# Designing a minibinder against a peptidase

The target is a peptidase, possibly a single domain of it.

Target sequence: MWLNESENELRRDLQSVASDLRWSAVELLRIAEQLRLAGNDVDAHAALRLCDLFQGDEQRLAGYAEEVKAKAISRKPHDPPENDKPRRTGA

Starting binder: SLRKRVLEEIIESMLEGAKEFSPEIVRVVQRPVRRIIRRLADDDDDDDDDDDDDDDDDIDELFREVRMAFRAFIDALKAKRS

All structures and binding outcomes here are computed predictions, not measurements.

## 1. L2F/R3Y/E9I

In binder helix 1, L2 touches target L10 and Y64, while R3 has no steady partner. Binder E9 forms a salt bridge with target R60 and a hydrogen bond with Y64, but lies near the acidic D57. What happens when all three change?

Prediction: The modelled interaction gets stronger, and this candidate becomes the parent sequence. F2 adds target L14, Y3 hydrogen-bonds to target D13, and I9 rests against target D57 and R60. Added packing and relief of charge repulsion may outweigh the lost salt bridge, though no single change can be credited.

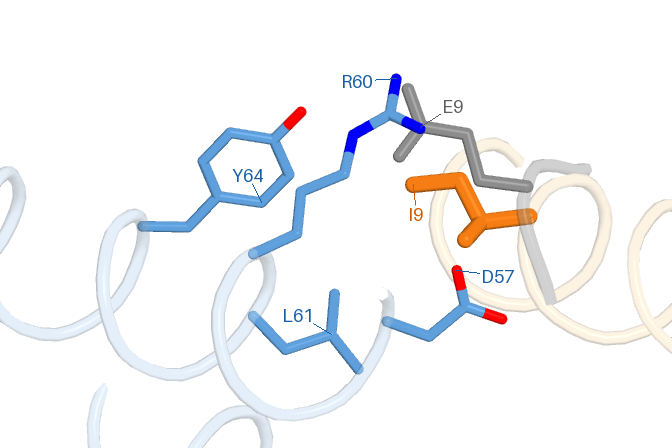
E9I beside target D57, R60, L61 and Y64, with the old side chain gray, the new one orange and target residues blue. In every panel, a dashed line is a polar contact in that particular model; only those that persist from model to model count as bonds in the text.

## 2. F21L/L77M

F21, in a binder loop, lies against target D43, A46 and A47; L77, in helix 3, meets target I31 and L35. Can other nonpolar residues do these jobs?

Prediction: The candidate is far inferior by the score, and the model cannot place it with confidence. Losing the ring's broad surface may matter, but methionine's flexibility could also contribute.

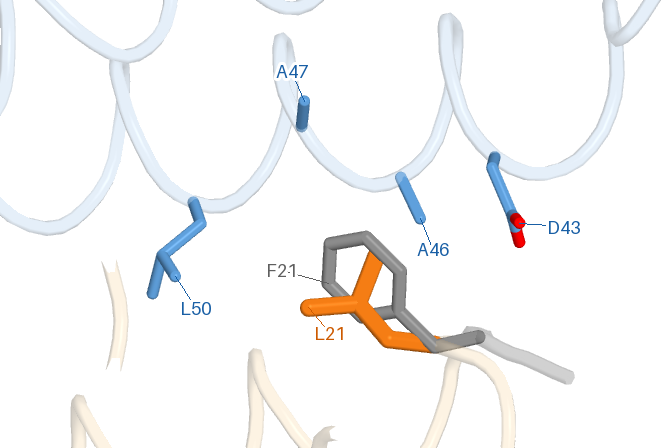
F21L with target D43, A46, A47 and L50.

## 3. F70I/K80A

In binder helix 3, F70 contacts target S24, L28 and F54, and K80 grazes target N40 and D43. How do smaller side chains fare?

Prediction: The modelled interaction becomes much stronger, giving a new parent sequence. I70 sits against target L21, and A80 has no lasting contact. Binder I25 gains target D43, while F2 and Y3 lose their added contacts. Less bulk may let the helices settle together better, but the two changes are not separated.

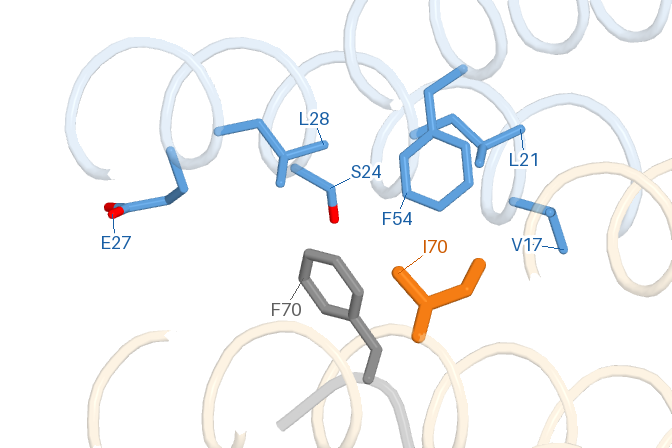
F70I among target V17, L21, S24, E27, L28 and F54.

## 4. F21N

Binder F21 still covers target D43, A46 and A47. Could a small polar amide serve here?

Prediction: By the score, this candidate is far inferior, and no reliable binding arrangement emerges. This change stands alone, so the loss traces to position 21. The target's alanines probably need a broad nonpolar partner.

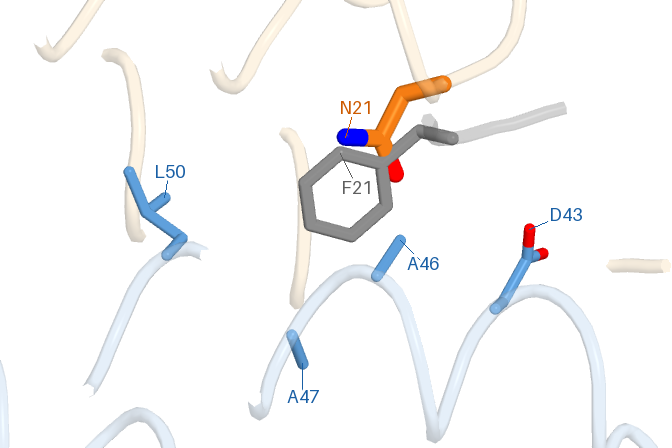
F21N near target D43, A46, A47 and L50.

## 5. R81A

Near the end of binder helix 3, R81 hydrogen-bonds to target Q34 and leans on Q34 and L35. What does trimming it to a methyl group do?

Prediction: The candidate is superior by the score and becomes the parent sequence. A81 retains only target L35. Contacts alone do not explain the gain; perhaps an exposed hydrogen bond is worth less than a compact, helix-favoring residue.

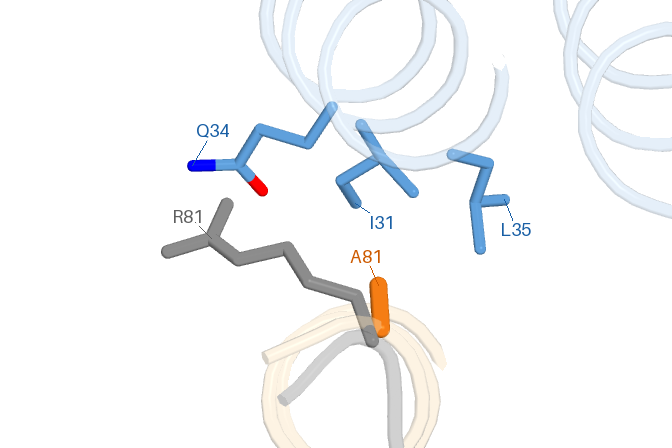
R81A opposite target I31, Q34 and L35.

## 6. D60R/I74V

In binder helix 3, D60 sits near the like-charged target D13, and I74 touches target S24, E27 and L28. What follows from reversing one charge and shortening the isoleucine?

Prediction: The modelled interaction is essentially unchanged, so the parent sequence stays. R60 forms salt bridges with target E9 and D13, while V74 keeps only target E27. The effects may cancel, or both may be small.

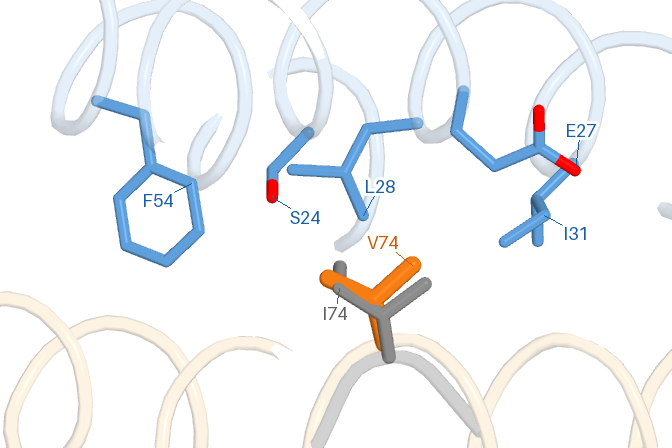
I74V with target S24, E27, L28, I31 and F54.

## 7. E16D

E16, in binder helix 1, only brushes target L53. Does its length matter?

Prediction: The score hardly moves, and the change is not kept. D16 has the same charge and the same glancing contact, suggesting a peripheral position.

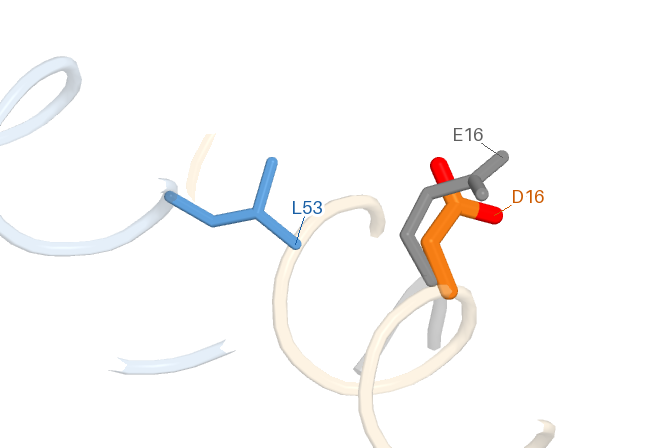
E16D beside target L53.

## 8. F63K

F63, in binder helix 3, spans target L10, D13, L14 and V17. How does lysine compare beside that aspartate?

Prediction: The modelled interaction gets weaker. K63 makes a salt bridge with target D13 but leaves L10, L14 and V17. An ion pair apparently cannot repay the loss of this hydrophobic cover.

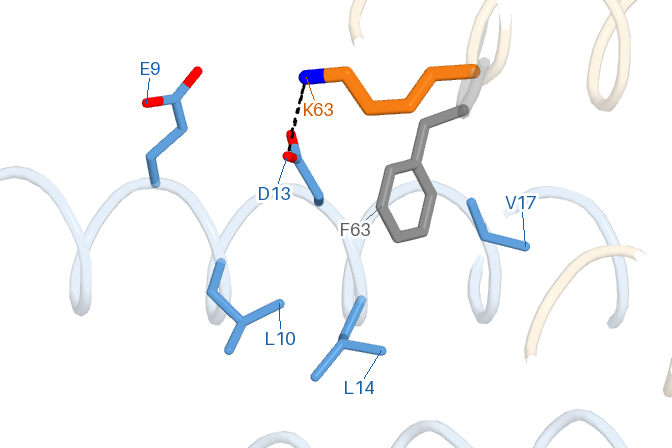
F63K with target E9, L10, D13, L14 and V17.

## 9. E16S/E20Q/F21H

Binder E16 skims target L53. Binder E20 touches target A46 and pairs with R49, and binder F21 meets target D43, A46 and A47. What if all three become neutral polar residues?

Prediction: The result is far inferior by the score. S16 has no steady partner, Q20 touches target R49 without a salt bridge, and H21 keeps only target A46. Binder S22 also loses its backbone hydrogen bond to target D43, so the loop's hold probably loosens.

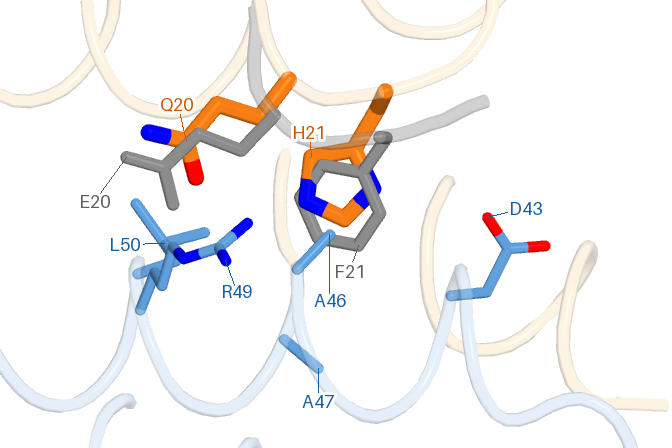
F21H and E20Q facing target D43, A46, A47, R49 and L50.

## 10. D60Y/I70Y/L77F

Along binder helix 3, D60 neighbors target D13, I70 touches target L21, and L77 touches target I31. How do three aromatic rings fare?

Prediction: The modelled interaction is much weaker. Y60 hydrogen-bonds to target E9, Y70 meets target D20, L21 and F54, and F77 adds target L28. Yet binder F63 loses target L10 and L14, suggesting that the added bulk shifts the helix.

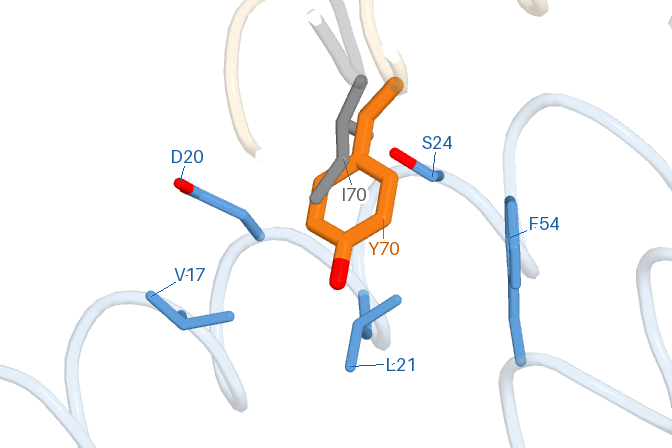
I70Y among target V17, D20, L21, S24 and F54.

## 11. D60K/I70V

Binder D60 lies near target D13, and binder I70 rests on target L21. What about a positive charge at one and a shorter branch at the other?

Prediction: This candidate is inferior by the score. K60 pairs with target E9, and V70 trades target L21 for F54. Binder F63 again loses target L10 and L14, which may cost more than the salt bridge supplies.

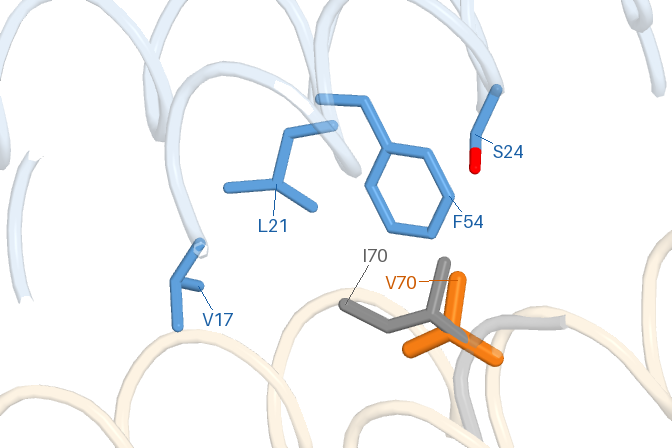
I70V with target V17, L21, S24 and F54.

## 12. F2R/F21L/F63W

Binder F2 touches target L10 and Y64; F21 covers target D43, A46 and A47; F63 spans target L10, D13, L14 and V17. Are these phenylalanines replaceable?

Prediction: A weaker modelled interaction results. R2 loses its packing and approaches the positive target K71, while L21 holds only target A46. W63 hydrogen-bonds to target D13 but gives up L10. Each change sheds nonpolar contact, so any could contribute. The complex does form here, so F21L alone need not explain candidate 2.

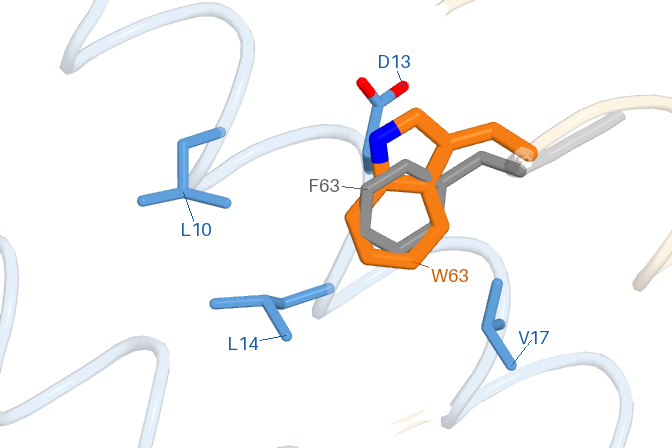
F63W against target L10, D13, L14 and V17.

## 13. F63L/R67Q

Binder F63 covers target L10, D13, L14 and V17; one turn along, R67 lies across target S16, V17 and D20. Will leucine and glutamine serve?

Prediction: The score marks this candidate as far inferior. L63 retains only target D13 and V17, while Q67 hydrogen-bonds to target S16 and D20. Reduced hydrophobic cover and the missing positive charge near D20 are both plausible causes.

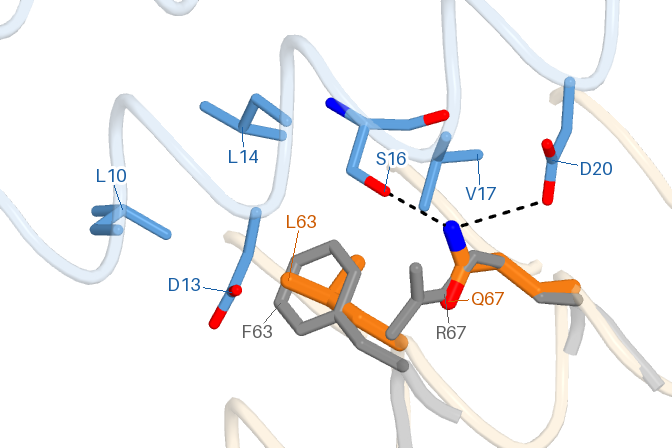
R67Q and F63L with target L10, D13, L14, S16, V17 and D20.

## 14. I70Q/L77N

Binder I70 and L77 contact target L21 and I31, respectively. What happens with amides in their place?

Prediction: The modelled interaction weakens greatly, leaving no trustworthy placement of the binder. Burying polar groups against these hydrocarbon side chains is probably costly, and asparagine also suits helices poorly.

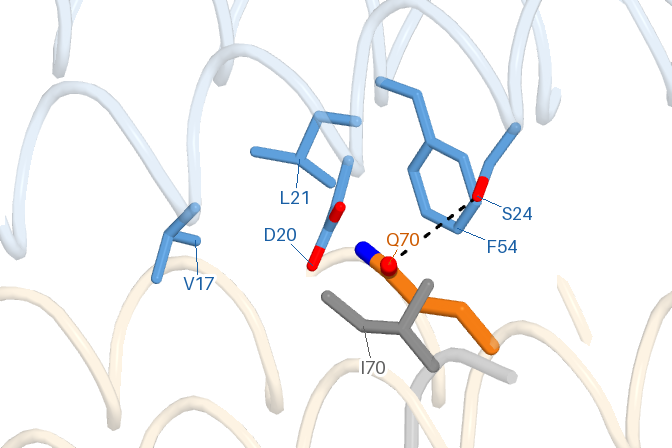
I70Q near target V17, D20, L21, S24 and F54.

## 15. F2M/S13I/I74Y

Binder F2 touches target L10 and Y64. S13, in binder helix 1, meets target L53 and F54 and hydrogen-bonds to D57. Binder I74 contacts target S24, E27 and L28. How does this trio of changes compare?

Prediction: It is far inferior by the score. M2 loses target Y64, and I13 touches target D57 but cannot hydrogen-bond through its side chain. Y74 bonds to the backbone of target S24. Several helix 1 contacts vanish, perhaps because the larger residues at 13 and 74 disturb the fit.

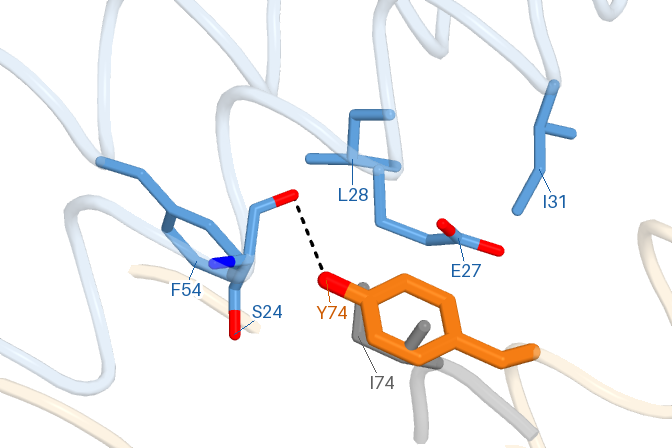
I74Y with target S24, E27, L28, I31 and F54.

## 16. I10L/E20V/F21K

I10, in binder helix 1, touches target L21. Binder E20 meets target A46 and pairs with R49, while F21 lies on target D43, A46 and A47. What do leucine, valine and lysine bring?

Prediction: The modelled interaction gets far weaker. Binder L10 adds target D57 and L61, but V20 loses target R49 and K21 scarcely reaches target D43. Binder S22 and I25 also lose D43, pointing to the loop region as the likely problem.

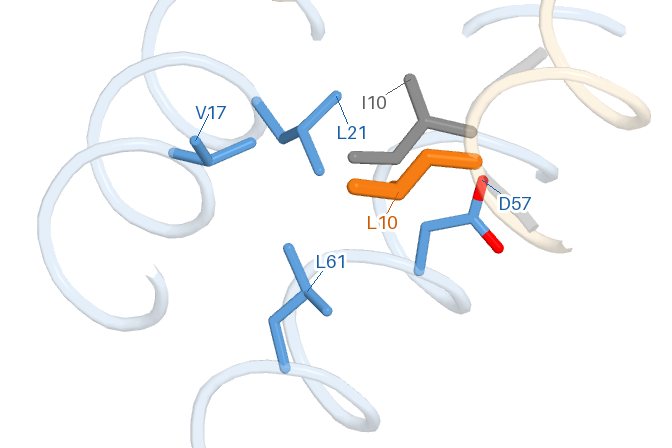
I10L among target V17, L21, D57 and L61.

## 17. I10M

Binder I10 rests on target L21. Does a longer, flexible side chain make a difference?

Prediction: The candidate is about level by the score and is not adopted. M10 keeps target L21 and adds F54, while binder V6 loses target Y64. The site seems to tolerate another nonpolar shape without rewarding it.

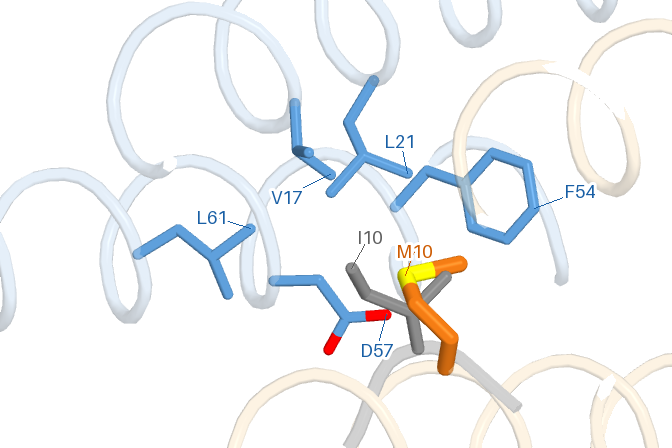
I10M with target V17, L21, F54, D57 and L61.

## 18. I74V/L77I/K78W

Binder I74 touches target S24, E27 and L28. Binder L77 and K78 both meet target I31, and K78 forms a salt bridge with target E27. What does reshaping this end of helix 3 do?

Prediction: The modelled interaction stays about as strong, and the parent sequence remains. V74 keeps only target E27, I77 holds target I31, and W78 lies on target I31 and Q34. The ring's packing may offset the lost salt bridge.

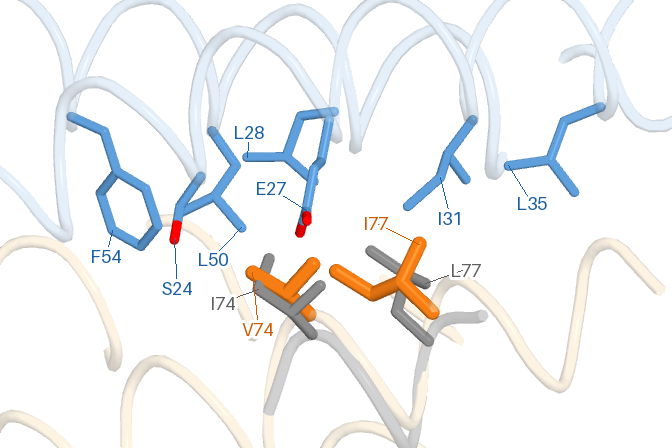
I74V and L77I facing target S24, E27, L28, I31, L35, L50 and F54.

## What the predictions favor

Candidate 5 is the best overall, carrying L2F/R3Y/E9I/F70I/K80A/R81A. It is far superior to the start by the score, and its interface is modelled with confidence.

Final binder: SFYKRVLEIIIESMLEGAKEFSPEIVRVVQRPVRRIIRRLADDDDDDDDDDDDDDDDDIDELFREVRMAIRAFIDALKAAAS

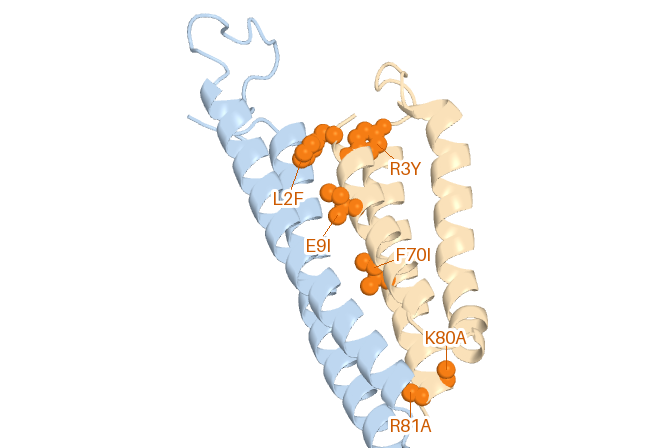
The final complex, with the target pale blue, the binder pale orange and side chains that differ from the start as orange spheres.

The predictions favor phenylalanine at binder 21, over target D43, A46 and A47, and at binder 63, over target L10, L14 and V17. Every candidate replacing either is inferior, and F21N and F63K show this individually.

Medium nonpolar residues appear to suit binder 10 and 70, facing target L21, and binder 74 and 77, facing target L28 and I31. Binder F2, V6 and I9 pack around target Y64, while M14 and F73 cover target F54 and L50. Alanine is preferred to arginine at binder 81, and binder 16 accepts either acid.

The best model also pairs binder S13 with target D57, E20 with target R49, S22 with target D43, and R67 and K78 with target D20 and E27, though none is tested alone. The predictions argue against polar residues on the hydrophobic patches, several added rings along helix 3, and giving up the packing at binder 63 for a salt bridge.